Nanobody mutations against a Halomonadaceae winged helix-turn-helix domain

The target was a winged helix-turn-helix domain-containing protein from Halomonadaceae.

Target sequence: VATLDGTVLELPRRELRLLEGLLLHAGNIAPREMLEGRVFSFGDVGSNALEVYVSRLRKRLQGSCLRIRTFRGLGYRLEEVPG

Starting nanobody, numbered sequentially: EVQLQASGGGLVQAGGSLRLSCAASRSPIFYRTLGWYRQAPGKQRELVASITPLGSTNYPDSVKGRFAISRDNAENTVYLQMNSLKPEDTAVYYCNTISLSGRDFWGQGTQVTVSS

Backbone model:
């Protein structure tokens, strides 16, 4: 569990930003470029594979009501796990 | 660890309305499933409303159409609007969230008493 300014975060910062971006597009495909902008800060000019953070977040979401679906060439969509 | 504080309970006549609030601190709620539960004396705690991060809500038949859960992620607060209250709704009401790892976190309860 990550901590920021006394706040206990359930997720590391980049995974939290990724989840936030997916939730802003709830019900729709979140575009790859938008997610990259949120996950990699202004000073992150190097290549950081978004797929790595999606894979990590998928593992964090196992057993929860949420899953991430990939849309190759477009981006990712956060979905509710069918009951 | 997330901390939850429920408020807004009180005494109300049958047919009346109340709005409960649950303020969260020490963790954002935008990615959390949030719920309201109630427990009457001698009974098990039961779910009365839940809301997912994607906005899906669930209610048992006993309150469907009368209760409405909502969330305000900017205020880090979840609400329960209770309309057309009945004496059977008398209980201590608790808000709750479940972590991504499956652990439950509970707020302090707030008493709702509905007089006939």
């Amino acid at each position: 569990v990550a901590t920021l300014d006394g706040t206990v975060l359930e997720l590391p910062r980049r995974e939290l930003r990724l989840l936030e971006g997916l939730l802003l597009h709830a019900g729709n495909i979140a575009p790859r470029e938008m997610l990259e902008g949120r996950v990699f800060s202004f000073g992150d000019v190097g290549s950081n594979a978004l797929e790595v953070y999606v894979s990590r977040l998928r593992k964090r979401l196992q057993g929860s009501c949420l899953r991430i679906r990939t849309f190759r060439g477009l981006g990712y969509r956060l979905e509710e796990v069918p009951g | 660890e997330v901390q939850l504080q429920a408020s807004g309970g009180g005494l109300v006549q049958a047919g009346g309305s109340l709005r409960l609030s649950c303020a969260a601190s020490r963790s954002p709620i935008f990615y959390r499933t949030l719920g309201w539960y109630r427990q009457a004396p001698g009974k098990q705690r039961e779910l009365v409303a839940s809301i997912t991060p994607l906005g899906s809500t669930n209610y048992p038949d006993s309150v469907k159409g009368r209760f409405a859960i909502s969330r305000d992620n900017a205020e880090n607060t979840v609400y329960l609007q209770m309309n057309s209250l009945k004496p059977e709704d008398t209980a201590v009401y608790y808000c709750n969230t479940i972590s991504l790892s499956g652990r439950d976190f509970w707020g302090q309860g707030t008493q709702v008493t509905v007089s006939s």

All structures and binding effects described here came from computation, and none was measured.

1. The first candidate, Y31->E with T52->N, was predicted to be very harmful relative to the starting nanobody, which remained the baseline. In CDR1, Y31 had packed against the target's E10, L16 and L19, while T52 in CDR2 had touched target C65 and hydrogen-bonded to E80. No reliable pose emerged. A glutamate beside two leucines and another acid seemed a poor match, but the effects of the two mutations could not be separated.

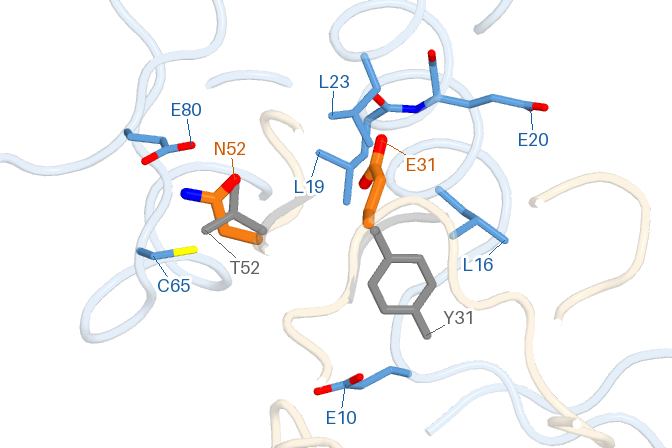
Y31->E and T52->N overlaid on the baseline pose near target E10, L16, L19, C65 and E80, with old side chains gray, new ones orange and target residues blue. Only one of the repeated predictions is pictured each time, with dashes for its possible hydrogen bonds; the text follows the consensus of the predictions, so the two can differ.

2. With R26->M and L54->R, the modelled interface deteriorated sharply. R26 in CDR1 had made a backbone-to-backbone hydrogen bond with target V8, which methionine could in principle also form. L54 in CDR2 had nestled among target L23, A26, L66, L78, E79 and E80. The complex could no longer be placed confidently, perhaps because arginine brought a charge into that largely nonpolar site, although neither mutation was isolated here.

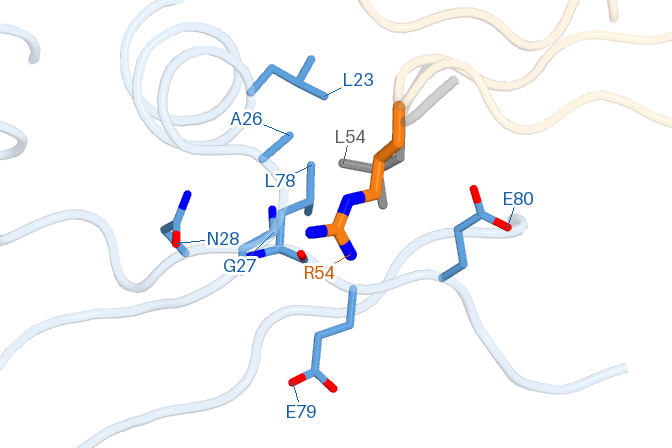
L54->R overlaid on the baseline pose among target L23, A26, L78, E79 and E80.

3. F30->V was computed to be highly unfavorable. The CDR1 phenylalanine had lain against L16, E20 and L23 on a target helix, and the valine variant had no dependable binding mode. Valine kept the hydrophobic character but was probably too short to span those helical turns.

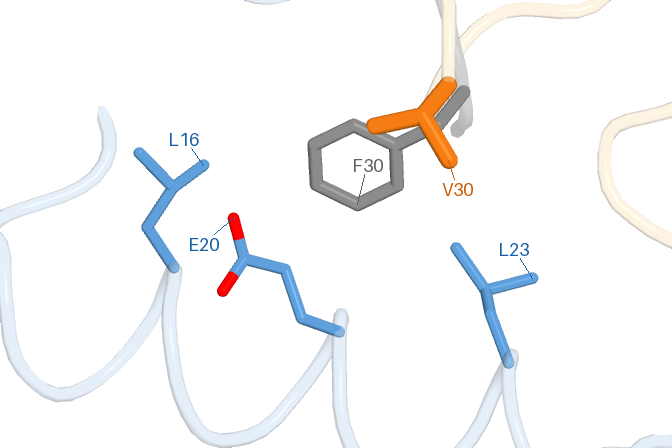
F30->V beside target L16, E20 and L23.

4. The calculation strongly disfavored L54->H. Leucine's packing against target L23, A26, L66 and the L78 to E80 strand gave way to an uncertain pose. A flat, polar imidazole presumably fitted this site less well than a branched aliphatic side chain.

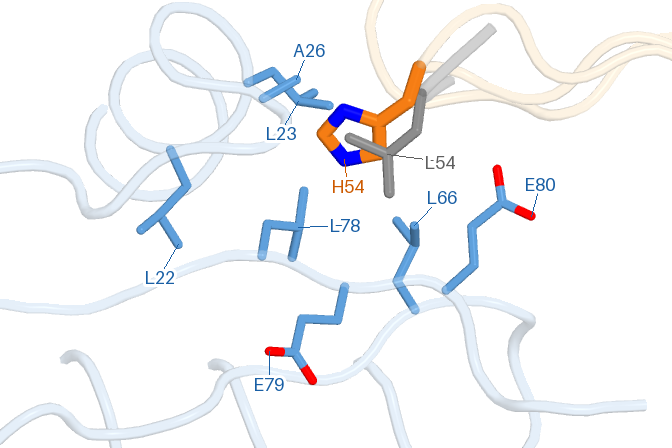
L54->H overlaid on the baseline pose among target L23, A26, L66, L78, E79 and E80.

5. Y31->F was expected to reduce affinity greatly. Phenylalanine retained the ring that had packed on target E10, L16 and L19, yet no trustworthy complex resulted. Only the hydroxyl had been removed, suggesting that it mattered near E10, though the packing contacts alone did not explain so large a loss.

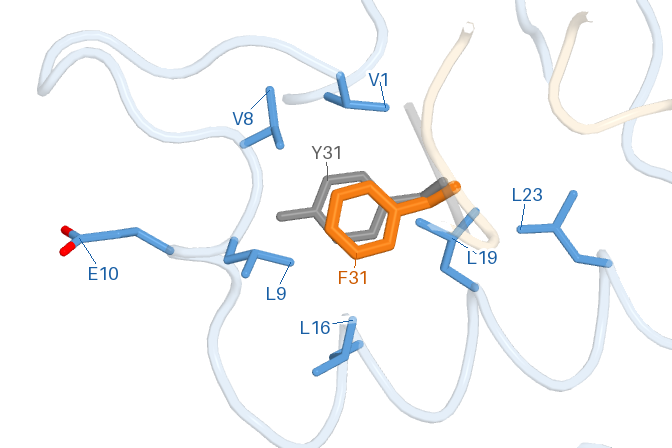
Y31->F with target E10, L16, L19 and L23.

6. Y31->Q was predicted to be severely harmful. Glutamine offered hydrogen-bonding groups but no aromatic face to lay against target L16 and L19, and its pose was unresolved. Polarity alone was apparently no substitute for tyrosine.

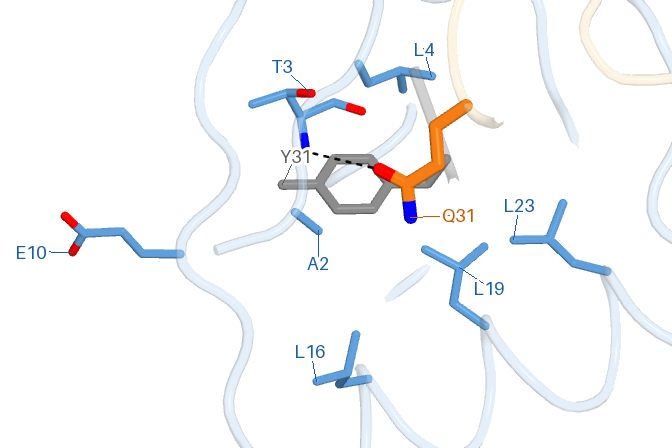
Y31->Q with target E10, L16, L19 and L23.

7. For F30->Y, the computed effect was strongly unfavorable. The ring that had covered target L16, E20 and L23 gained a hydroxyl, and the model lost any clear placement. The site may have lacked room or a suitable partner for that polar tip.

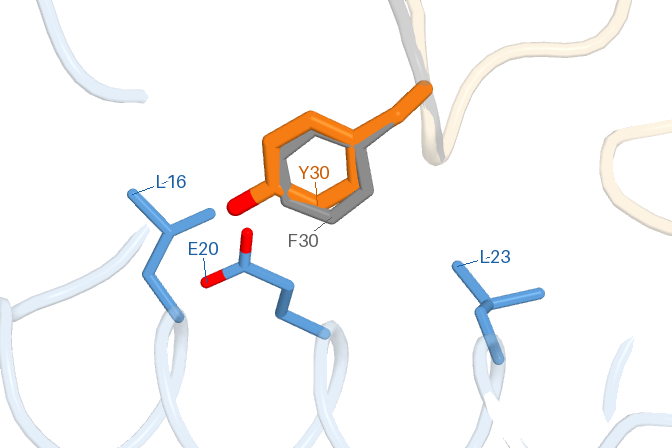
F30->Y overlaid on the baseline pose beside target L16, E20 and L23.

8. The modelled interface improved with R32->M, and this candidate became the baseline. In CDR1, R32 had formed a salt bridge with target E10, whereas methionine only grazed that residue. Elsewhere, binder F30 gained packing on target L19, and binder R26 lost its backbone bond to V8. Giving up the exposed charge pair may have let CDR1 settle more closely against the hydrophobic helix.

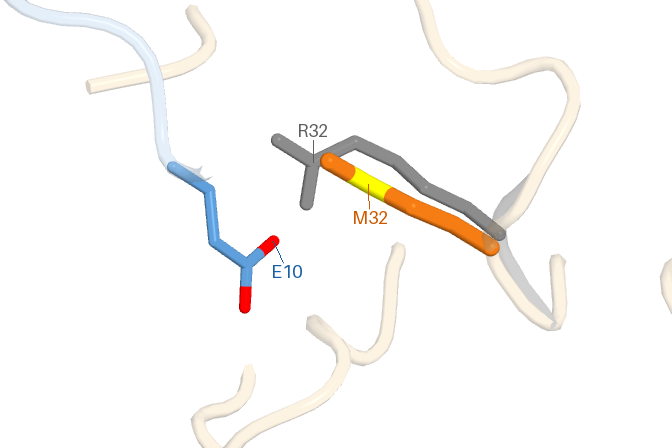
R32->M beside target E10.

9. Combining P28->W with Y31->S was expected to reduce affinity substantially. In this baseline, P28 of CDR1 brushed target L9 and L16, while Y31 hydrogen-bonded to E10 and packed on L16 and L19. The variant yielded no credible pose. Serine lacked tyrosine's reach and ring, and tryptophan replaced a small, loop-stiffening residue with a bulky one, so either could have been responsible.

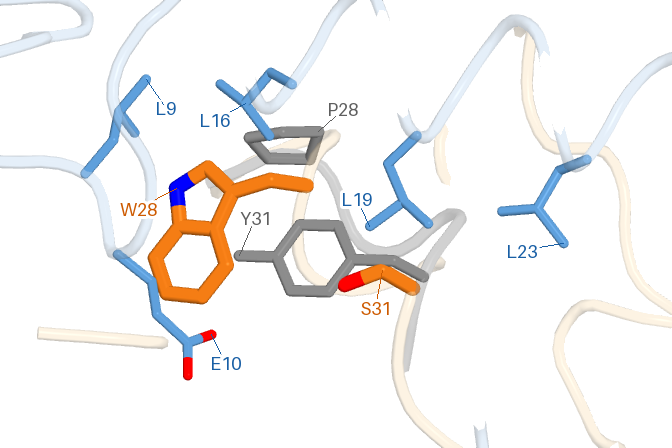
P28->W and Y31->S overlaid on the baseline pose near target L9, E10, L16 and L19.

10. T33->I together with D104->Q was favored by the calculation, and both were carried forward alongside M32. T33 in CDR1 had scarcely reached target C65, but isoleucine packed against it, consistent with a larger nonpolar side chain suiting cysteine. Position 104 in CDR3 made no persistent target contact before or after. The new packing was a plausible explanation, but removing the aspartate's charge could also have contributed, and neither mutation was tested alone.

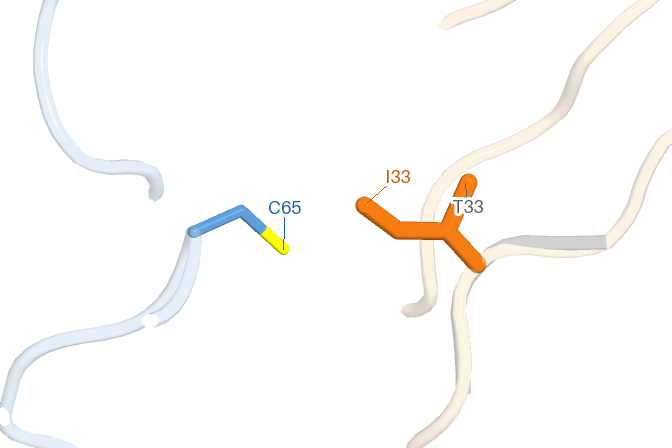
T33->I beside target C65.

11. S101->A was predicted to be harmless, with no clear benefit, so the baseline kept serine. This CDR3 position hydrogen-bonded to target E10 through its backbone, and alanine preserved the bond. The serine hydroxyl therefore appeared dispensable.

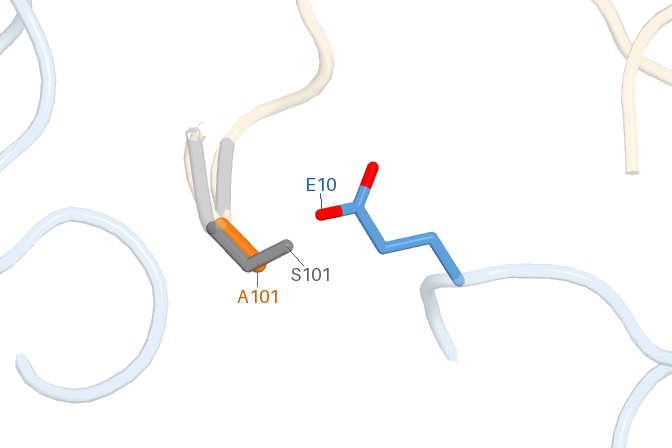
S101->A beside target E10.

12. The pair S27->R and F30->K was computed to be deeply unfavorable. S27 in CDR1 had only skimmed target L4 and L9, whereas F30 had covered L16, L19, E20 and L23. No convincing pose remained. Lysine might have paired with E20, but it was a poor replacement for a ring lying across three leucines. That loss seemed the likelier cause, though the arginine could not be excluded.

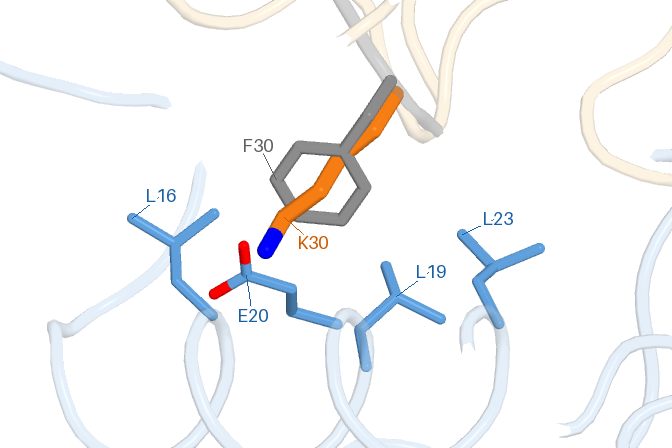
F30->K overlaid on the baseline pose beside target L16, L19, E20 and L23.

13. Under Y31->L and G55->R, the modelled interface deteriorated badly, leaving the binder's position uncertain. Leucine was chemically compatible with target L16 and L19 but could not reproduce tyrosine's hydrogen bond to E10. G55 in CDR2 had made only glancing contact with target E80, and arginine there added bulk and restricted the backbone. Their separate contributions were unknown.

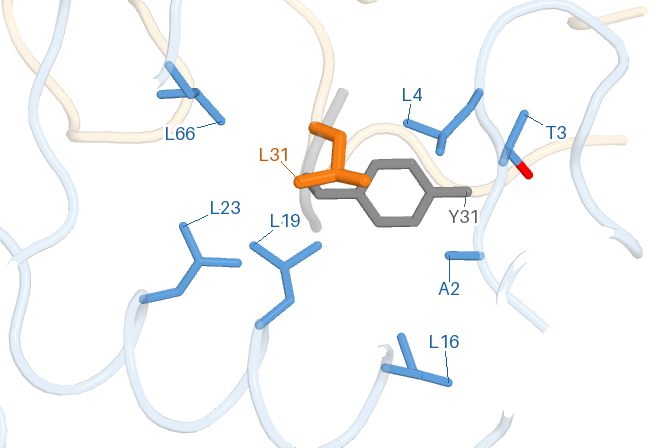
Y31->L with target L16, L19, L23 and L66.

14. F30->W was heavily disfavored by the calculation. Tryptophan still packed on target L16, L19, E20 and L23, just as phenylalanine had. However, binder Y31 lost its hydrogen bond to E10, and P53 in CDR2 lost its packing on target C65. The larger ring probably kept its own contacts by shifting its neighbors.

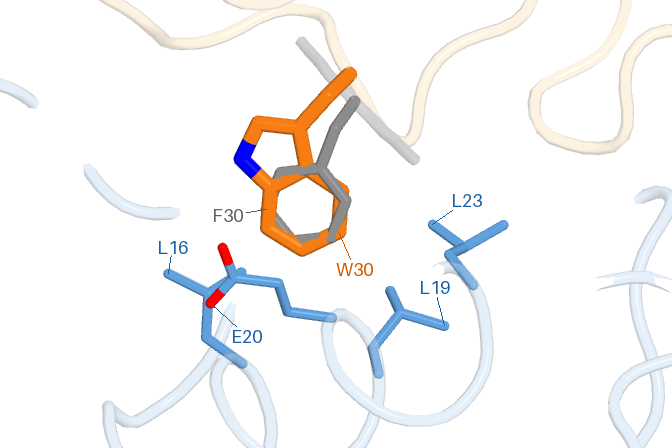
F30->W against target L16, L19, E20 and L23.

15. Y31->F, now on the baseline carrying M32, I33 and Q104, was again predicted to be very harmful. Here the tyrosine had both packed on target E10, L16 and L19 and hydrogen-bonded to E10. Phenylalanine gave no reliable pose, supporting the inference that the hydroxyl helped position the loop.

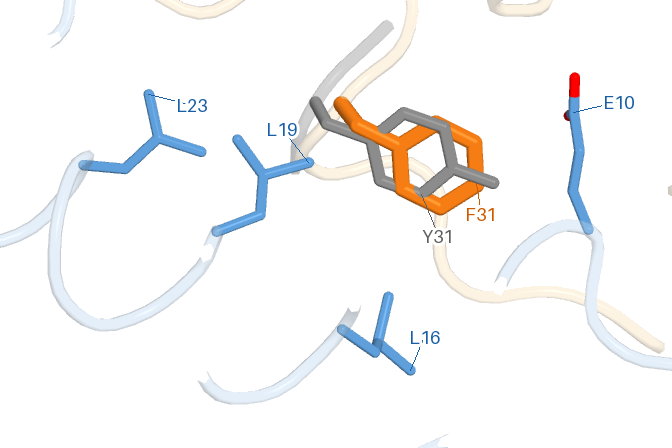
Y31->F beside target E10, L16, L19 and L23.

16. The reversion M32->R was expected to reduce affinity sharply. Methionine had made little contact with target E10, and arginine produced no well-defined complex in which to regain its salt bridge. This agreed with the earlier preference for methionine. The contacts did not explain the size of the loss, since the starting design had accommodated arginine.

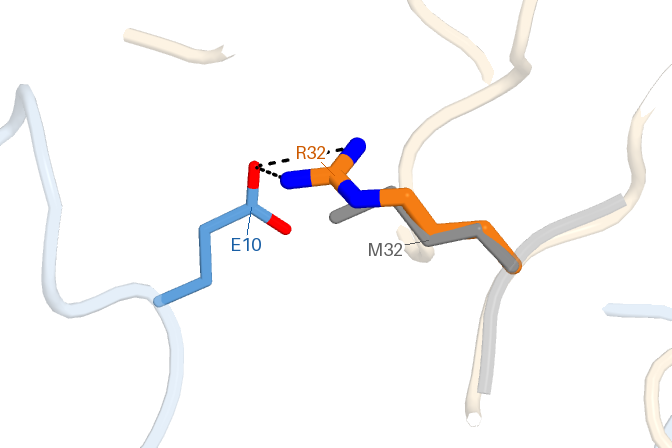
M32->R beside target E10.

17. P28->L with L100->R was computed to be strongly unfavorable. P28 had packed on target L9. L100 in CDR3 had made a backbone hydrogen bond to target E10 and packed on E10, L11 and L61. The variant could not be positioned with confidence. A charge between those leucines may have been costly, as may the loss of proline's rigidity, but the pair did not distinguish these causes.

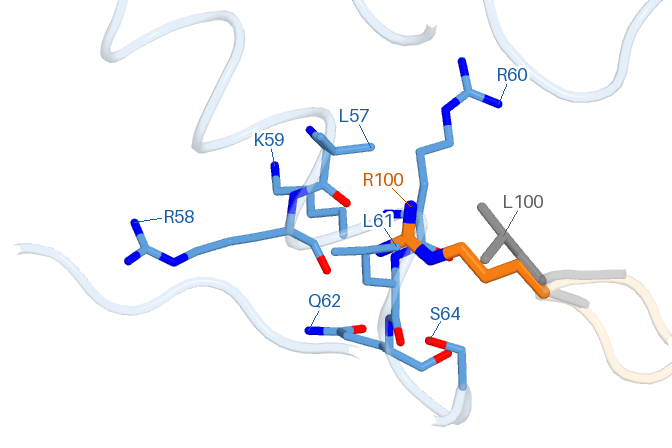
L100->R overlaid on the baseline pose near target R60, L61 and S64.

18. The calculation disfavored Y31->F plus L54->V by a wide margin, and the binder adopted a different pose. Position 31 left target E10, L16 and L19 for C65, L66 and E80. Position 54 left its site around target L23, A26, L66 and L78 to E80, packing instead on E20 and L24. The new contacts evidently did not compensate. Since Y31->F had been very unfavorable alone, this said little about valine itself.

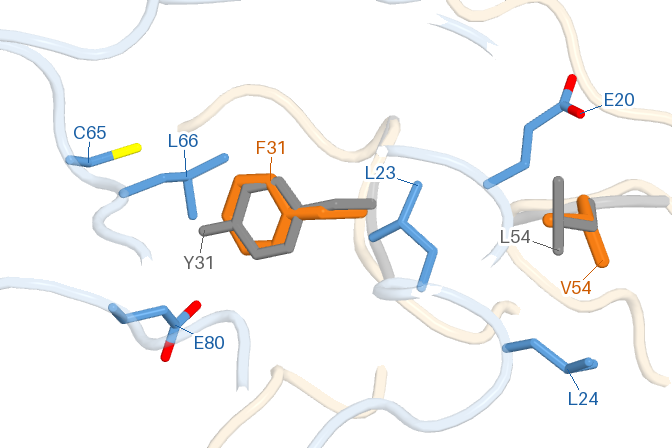
Y31->F and L54->V, with the old binder overlaid on the new pose, near target E20, L24, C65, L66 and E80.

19. On its own, L54->R was predicted to be highly harmful. Leucine had packed against target L23, A26, L66, L78, E79 and E80, and arginine left no dependable pose. The two glutamates might have seemed inviting, but the result, like that for histidine, suggested that the site mainly required nonpolar packing.

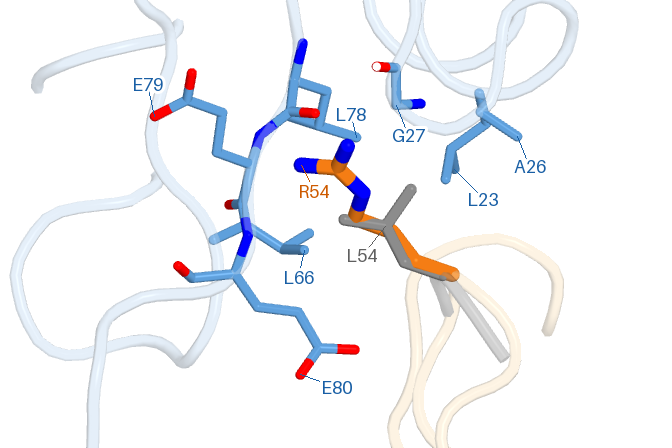
L54->R overlaid on the baseline pose among target L23, A26, L66, L78, E79 and E80.

The best design overall was candidate 10, carrying R32->M, T33->I and D104->Q. Its interface was modelled with confidence, and its predicted binding was far better than that of the starting nanobody.

Final sequence: EVQLQASGGGLVQAGGSLRLSCAASRSPIFYMILGWYRQAPGKQRELVASITPLGSTNYPDSVKGRFAISRDNAENTVYLQMNSLKPEDTAVYYCNTISLSGRQFWGQGTQVTVSS

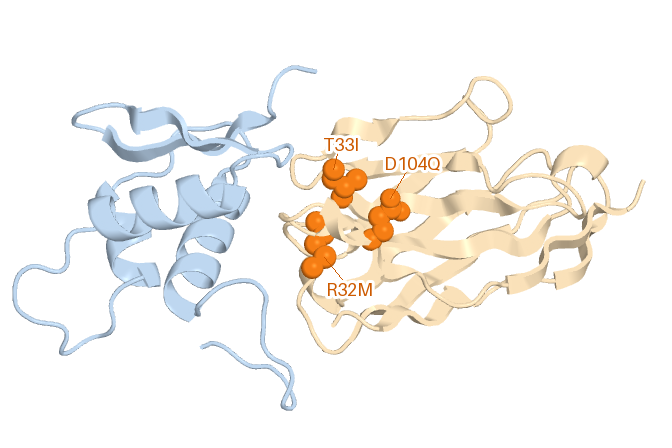
The whole final complex, with the target pale blue, the binder pale orange and side chains that differ from the start as orange spheres.

The predictions favored a binder that covered the target's leucine-rich surface with closely fitted side chains. Binder position 30 needed phenylalanine across target L16, L19, E20 and L23, with smaller, larger and hydroxyl-bearing replacements all disfavored. Position 31 needed tyrosine, apparently for both its ring against L16 and L19 and its hydrogen bond to E10. Position 54 was best served by leucine among target L23, A26, L66 and L78 to E80. Methionine was preferred over arginine at 32, and isoleucine at 33 packed on target C65, although its benefit was seen only together with Q104.

Around this core, binder P28 packed on target L9, P53 on L23, C65 and L66, and L100 on E10, L11 and L61. Binder T52 and S56 hydrogen-bonded to target E80, while the backbones of L100 and S101 bonded to E10. Of these supporting positions, only 101 was mutated alone, and it tolerated alanine. The calculations argued against resizing the two aromatics, putting polar groups into the nonpolar sites, or adding positive charges simply because a target glutamate lay nearby.